# Binder substitutions against a putative sensory transduction regulator

The site on this putative sensory transduction regulator from *Haloactinopolyspora alba* posed a mixed chemical problem: aromatic and aliphatic side chains lay among acidic ones, so a binder had to cover nonpolar surface while accommodating negative charge. All structures and binding changes were computed, not measured.

Target sequence: MDADYTVEGGDVYGRWEQGIFQFSDLGERDAEPVLQVHGTWELVLPEDAYPQAALFCNEWNAVNAWPKAYAQIEEVEHVVGIFGETTVDLTAAPTAEQVELVVSQGIGTALLLFDAAAEAFPDARAIE

Starting binder, a 94-residue minibinder: SKIYTLEELKSFRRIFEVLREIYKRILERFPLSEEDRKKLKKLIDDLEDRIKRVKEAIENGDFESISEEIREFEKHLVKSMKGLSFGSKYYFHH

Here is the predicted structure of the unmutated complex.
């Protein structure tokens, strides 16, 4: 099996080099079609780096339109993750071109965020 | 004219498979016009054909032709992946 994606509960998960992406419909079917592209950075920081990670994400959000960046402490492993997400309300019946753009921009801008995170935190580590 | 490695081709194949699945879910769940449904179905079909060609290229060891096709896909992707920055124009004047 060469596929490196899964479908669980109607969500699609895919792995990129810099992170894992989840694609979700957050709204009710046909009533509130809200698409979310959620990226999780492949690396983590020590728990005590949370203030620096949060500041990095805040500065990203102040300068960039996409994605929404945030940091979060993972309580079991005591690490800090960085995430990028794009959430778009498509109720007004998007064109196929707009759909393609939302998906590609959601992925692409999160990858730019993760590249910036790697530069800002050169000591970030993979979870063992 | 980059020729991708085996591992890069496998990675692109996985990306195409993910995109195919995403578009299938959107087709099922979102209120698209009939015209846009046809376009999205065509995008799905094109992705399936590309996945087949990448698999064949990996099996046959013919990386040159498929690398050209993928470079064209990347050009499209780069145009889509540009962010929108509004910098510091709203924050400081010192």
């Amino acid at each position: 099996m060469d596929a490196d994606y899964t479908v669980e509960g109607g969500d699609v998960y895919g792995r990129w080099e810099q992170g894992i992406f989840q694609f979700s419909d957050l709204g009710e079917r046909d009533a509130e079609p809200v698409l979310q592209v959620h990226g999780t950075w492949e690396l983590v920081l020590p728990e005590d780096a949370y203030p620096q990670a949060a500041l990095f994400c805040n500065e990203w959000n102040a300068v960039n339109a996409w994605p929404k960046a945030y940091a979060q402490i993972e309580e079991v492993e005591h690490v800090v993750g960085i995430f990028g997400e794009t959430t778009v309300d498509l109720t007004a019946a998007p064109t196929a071109e707009q759909v393609e753009l939302v998906v590609s921009q959601g992925i692409g801008t999160a990858l730019l965020l993760f590249d910036a995170a790697a530069e800002a935190f050169p000591d970030a580590r993979a979870i063992e | 004219s980059k020729i991708y490695t085996l591992e890069e081709l496998k990675s692109f194949r996985r990306i195409f498979e993910v995109l195919r699945e995403i578009y299938k879910r959107i087709l099922e769940r979102f209120p698209l016009s009939e015209e846009d449904r046809k376009k999205l179905k065509k995008l799905i079909d094109d992705l399936e054909d590309r996945i087949k060609r990448v698999k064949e290229a990996i099996e046959n060891g013919d990386f040159e032709s498929i690398s050209e096709e993928i470079r064209e896909f990347e050009k499209h992707l780069v145009k889509s992946m540009k962010g929108l920055s509004f910098g510091s124009k709203y924050y400081f004047h010192h």

Binder helix 1 lay across the target's strands, while helices 2 and 3 met the target helix carrying E100. Each mutant was made from, and compared with, the best design so far.

## I22→Q + L77→A

The I22→Q + L77→A mutant was predicted to engage the target far less strongly than the starting design. In helix 1, I22 had rested against target V12, F23 and V103, while L77 in helix 3 had only grazed target S104. No reliable pose emerged. A polar amide probably suited that nonpolar patch poorly, although alanine may also have weakened the binder's fold.

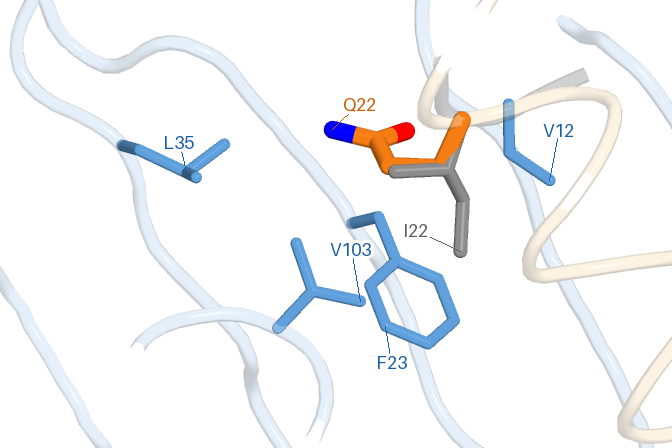
Binder I22→Q beside target V12, F23, L35 and V103, with the old side chain gray, the new one orange and target residues blue. Each close-up shows one of several predicted models, with close polar atoms joined by dashes; only those that persist from model to model count as bonds in the text.

## I15→E

With I15→E, the predicted grip tightened. Isoleucine in helix 1 had packed against target W16; glutamate kept that contact and added a hydrogen bond to it. This plausibly explained the gain, which came despite the loss of a backbone hydrogen bond between binder F86 and target V63. E15 was carried forward.

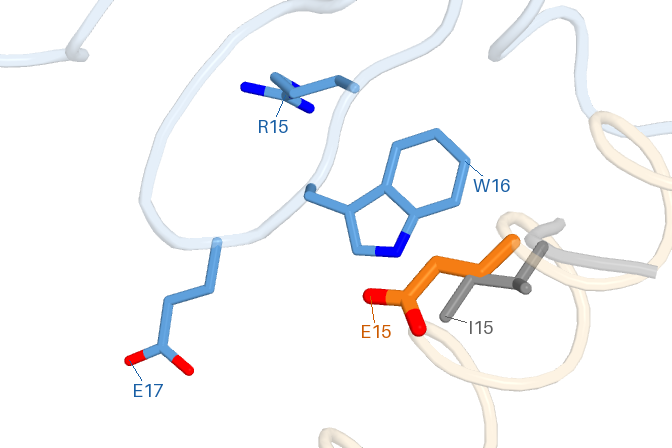
Binder I15→E beside target R15, W16 and E17.

## L19→D + L43→E

L19→D + L43→E probably caused a large loss in predicted affinity. L19 in helix 1 had lightly touched target V103 and I107, and L43 in helix 2 had lain against target E100. The mutant could not be placed with confidence. Either acid could have been responsible, one facing nonpolar residues and the other a like charge.

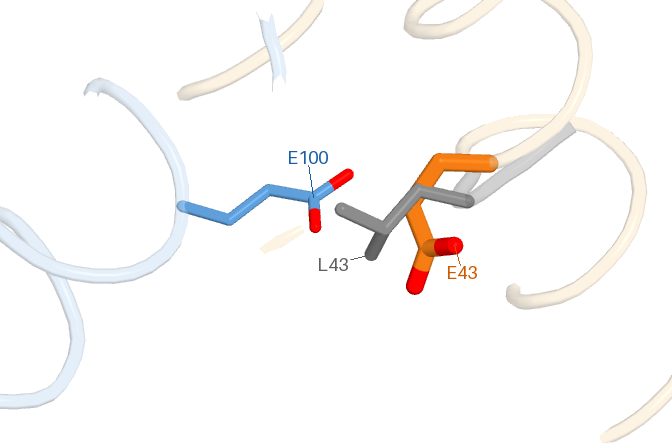
Binder L43→E beside target E100.

## R14→L + M81→L

The binder with R14→L + M81→L was a much weaker predicted hit. R14 in helix 1 had formed a salt bridge with target D4, whereas leucine merely packed on D4 and Y5. In helix 3, position 81 moved from target G108 and T109 to Q105 and G108. The pose shifted and binder R13 also lost its bridge to D4, so lost charge pairing was a plausible contributor.

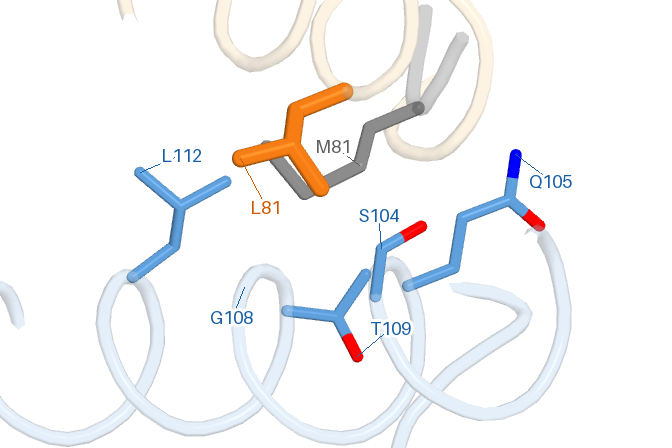
Binder M81→L beside target S104, Q105, G108, T109 and L112.

## R14→I + K38→E

The R14→I + K38→E mutant engaged the target less strongly in the prediction. Isoleucine still touched target D4 but could not pair with its charge, and position 38 in helix 2 made no lasting target contact in either form. Binder H76 gained a hydrogen bond to target E100, but both substitutions made the binder more negative, perhaps a liability at an acidic site.

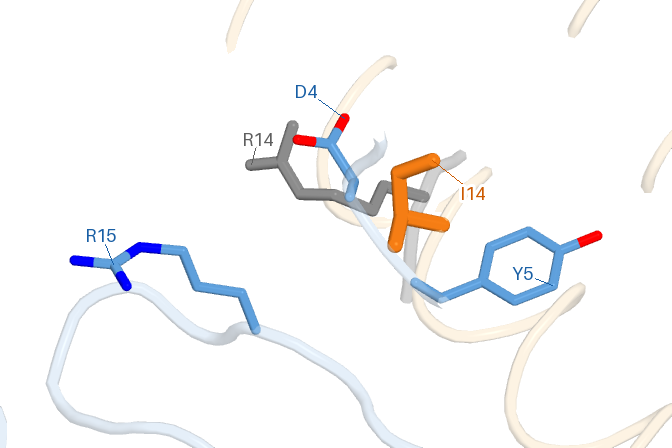
Binder R14→I beside target D4, Y5 and R15.

## R14→W

R14→W loosened the modelled grip. Tryptophan only brushed target D2 and D4, and the salt bridge disappeared. This single substitution suggested that arginine's pairing with D4 outweighed its proximity to the like-charged target R15, consistent with the leucine and isoleucine mutants.

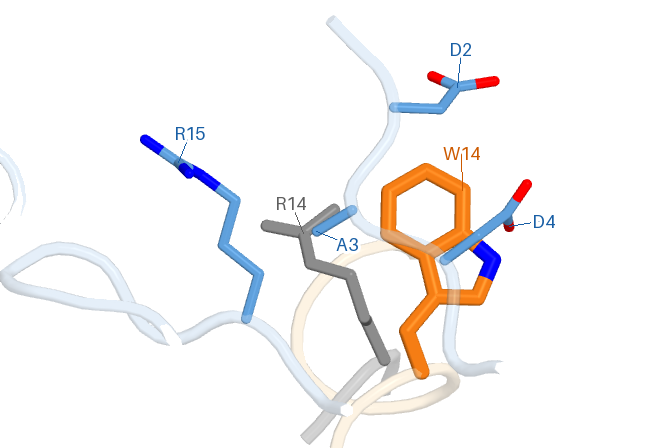
Binder R14→W beside target D2, A3, D4 and R15.

## V18→T + I22→V

V18→T + I22→V gave a probable gain in computed affinity. Threonine kept valine's helix 1 contacts with target Y5, G14 and W16 and added a hydrogen bond to the D4 backbone. The smaller V22 still reached target V12, F23 and V103, and binder L19 now met target W16. Slightly closer seating of the helix was one possible explanation, but neither substitution was tested alone. Both were retained.

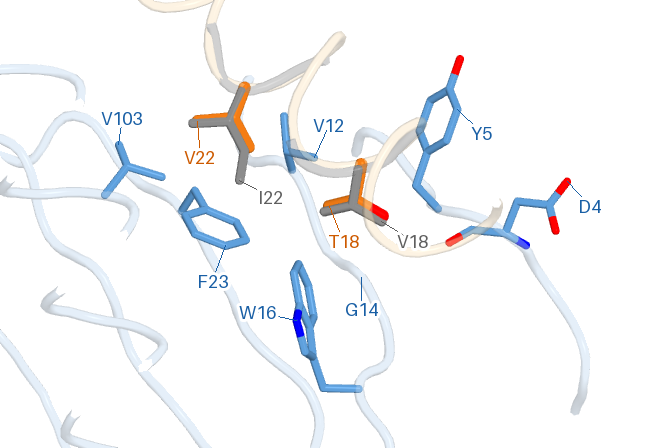
Binder V18→T + I22→V beside target D4, Y5, V12, G14, W16, F23 and V103.

## L32→V + Y91→F

The binder with L32→V + Y91→F was predicted to be comparable to the best design so far. Shortening loop residue 32 left little of its contact with target P94, and neither aromatic residue at loop position 91 touched the target consistently. Binder L40 gained contact with target A96, perhaps offsetting the loss of binder T18's hydrogen bond. The pair was not kept.

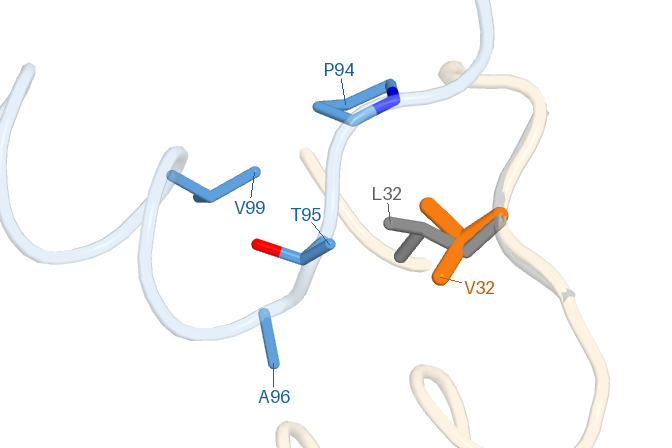
Binder L32→V beside target P94, T95, A96 and V99.

## L32→F + G87→R

The L32→F + G87→R mutant was predicted to engage the target about as strongly as the best design so far. Phenylalanine extended leucine's contact with target P94 to T95 and V99, while loop residue 87 exchanged a glancing contact with target A65 for one with W66. Binder T18 lost its hydrogen bond and V22 lost target V103, possibly cancelling the added packing. Neither substitution was adopted.

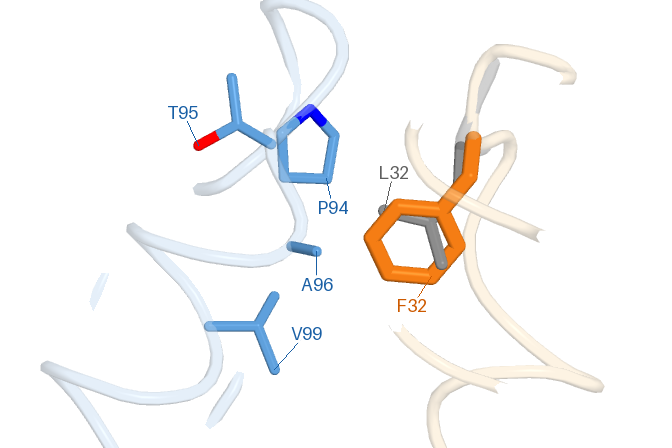
Binder L32→F beside target P94, T95, A96 and V99.

## Y23→F + R25→N

With Y23→F + R25→N in helix 1, the predicted grip neither tightened nor loosened. Phenylalanine preserved tyrosine's contacts with target V99, E100 and V103, suggesting that the ring mattered more than the hydroxyl. Asparagine hydrogen-bonded to the backbone of target G10, which arginine had only skimmed, but the pair brought no net benefit and was set aside.

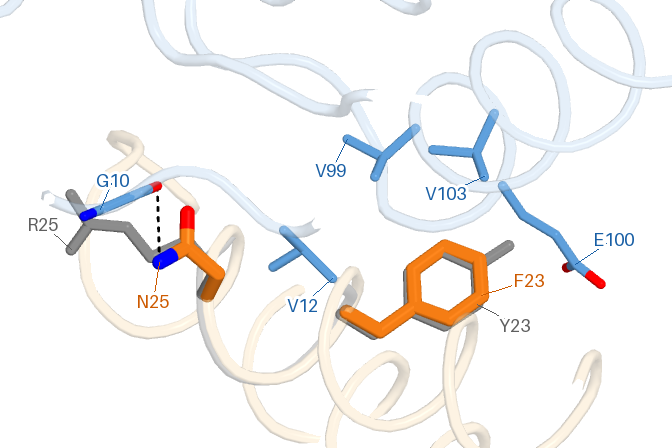
Binder Y23→F + R25→N beside target G10, V12, V99, E100 and V103.

## E15→M + I26→V

E15→M + I26→V probably lowered the modelled affinity. Methionine, like glutamate, lay against target W16 but was a poor hydrogen-bond partner. In helix 1, shortening I26 preserved contact with target V99 but gave up L35, and binder L19 lost target W16. Reduced polarity at 15 or thinner packing could have accounted for the decline.

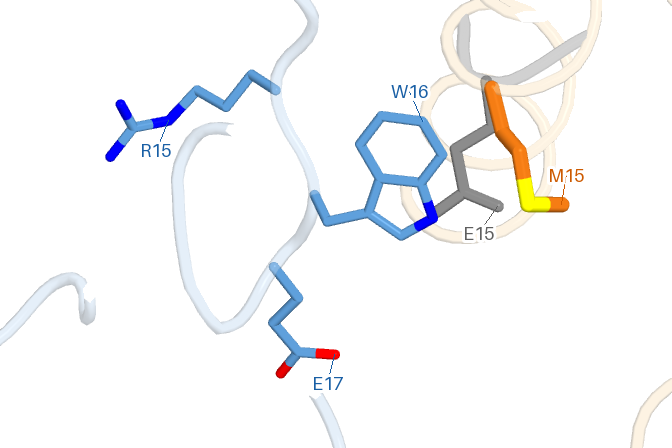
Binder E15→M beside target R15, W16 and E17.

## E15→K + L40→K

The binder with E15→K + L40→K was a weaker predicted hit. K15 stayed against target W16 and formed a salt bridge with target E17, while position 40 in helix 2 remained marginal to target A96. Despite several new contacts elsewhere, binder T18 lost its hydrogen bond and its contact with target G14, and binder Y23 lost target V99. The new charge pair apparently did not compensate for this rearrangement.

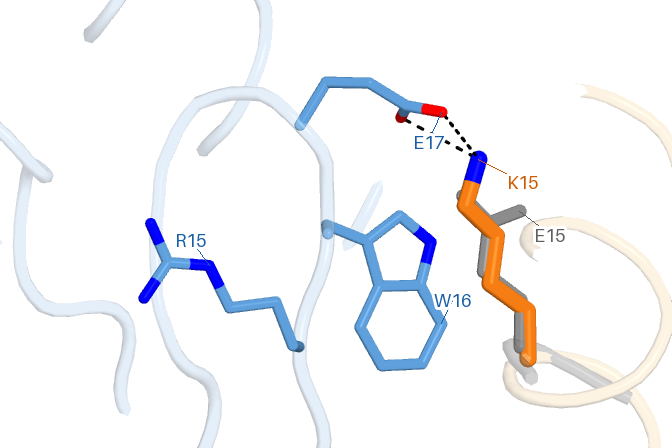
Binder E15→K beside target R15, W16 and E17.

## L84→F

The L84→F mutant matched the best design so far in predicted engagement. Leucine in helix 3 had contacted target Q105, and phenylalanine additionally reached W66 and L101. The contacts did not explain why this broader packing brought no gain, and leucine was retained.

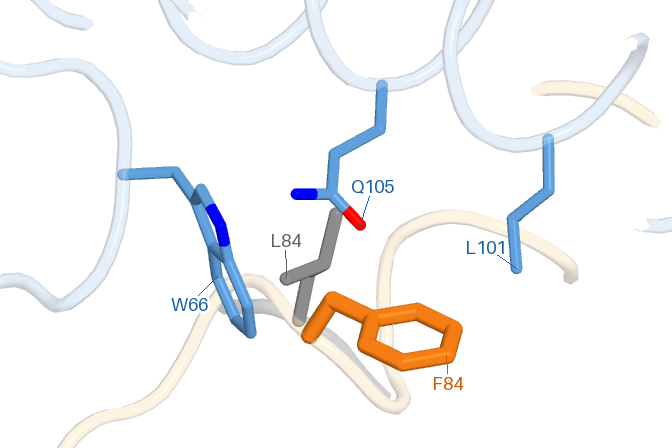
Binder L84→F beside target W66, L101 and Q105.

## L32→Y + L77→K

L32→Y + L77→K left the computed grip essentially unchanged. Tyrosine added target V99 to the P94 contact, whereas lysine replaced leucine's packing on target S104 with faint contacts to W16, S104 and Q105. Binder V22, Y23 and F30 each lost a contact, so gains and losses may have balanced. The pair was not carried forward.

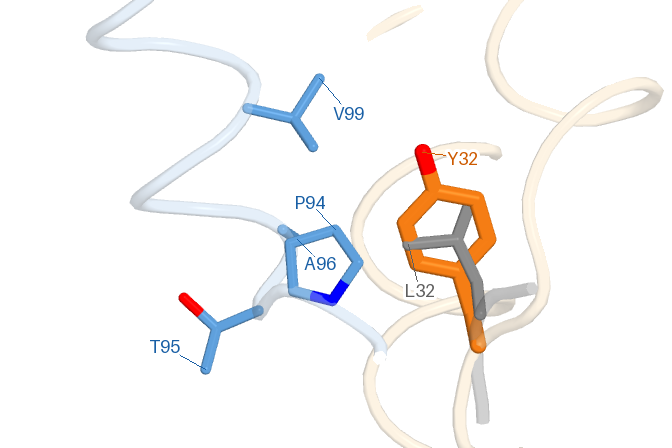
Binder L32→Y beside target P94, T95, A96 and V99.

## P31→L

P31→L probably made no real difference to predicted affinity. The loop proline had sat against target P33, whereas leucine only grazed A93 and P94. Binder M81 gained target L112 and T18 lost its hydrogen bond. Position 31 appeared peripheral, and proline stayed.

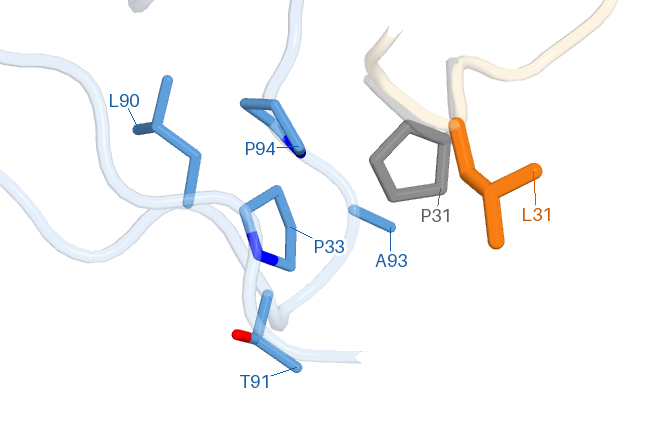
Binder P31→L beside target P33, L90, T91, A93 and P94.

## L32→F + S80→V

The binder with L32→F + S80→V was a stronger predicted hit. F32 again spanned target P94, T95 and V99. In helix 3, S80 had made a backbone hydrogen bond to target Q105; valine instead packed on E100 and L101. Binder H76 gained a hydrogen bond to target E100, and F30 reached target P94. Because L32→F had been neutral alongside G87→R, valine may have contributed, but neither substitution was isolated. Both were kept.

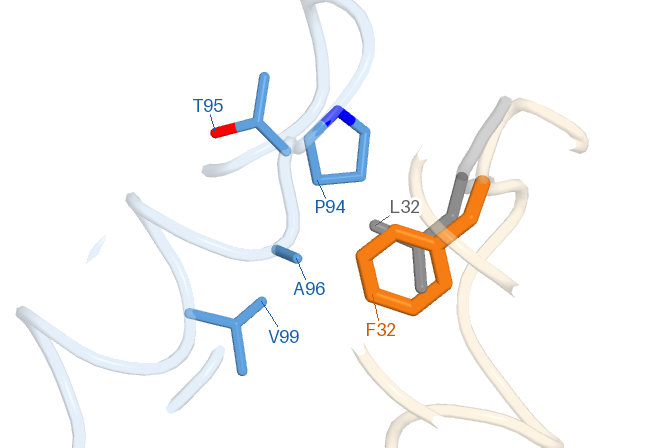
Binder L32→F beside target P94, T95, A96 and V99.

## The resulting design

The best design overall carried I15→E + V18→T + I22→V + L32→F + S80→V. It was predicted to bind far better than the starting design, with a confidently modelled interface.

Final sequence: SKIYTLEELKSFRREFETLREVYKRILERFPFSEEDRKKLKKLIDDLEDRIKRVKEAIENGDFESISEEIREFEKHLVKVMKGLSFGSKYYFHH

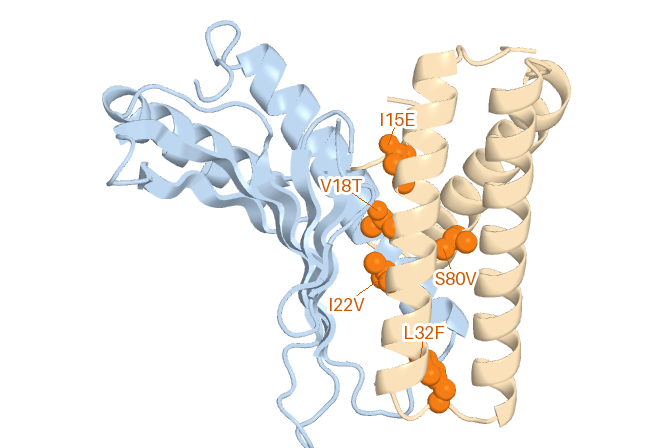
The final complex, with the target pale blue, the binder pale orange and side chains that differ from the start as orange spheres.

## What this target wants from a binder

Along helix 1, the predictions favored arginine at binder position 14, near target D4, and glutamate at 15, against target W16. The arginine's role may vary, since R13 supplied the D4 salt bridge in the final model. Threonine at 18 and valine at 22 were favored together over the target's strands, with an aromatic ring at 23 and isoleucine at 26 covering target V99.

Farther along, the predictions favored phenylalanine at 32, against target P94, T95 and V99, in combination with valine at 80, against target E100 and L101. Binder F30, D36 and K39 also supported the interface but were never varied. Positions 31 and 84 tolerated the substitutions tried, and extra contacts alone did not ensure a gain.

The predictions argued most directly against hydrophobic replacements for R14. On the evidence of paired substitutions only, they also disfavored glutamine at 22 with alanine at 77, acids at 19 and 43, methionine at 15 with valine at 26, and lysines at 15 and 40.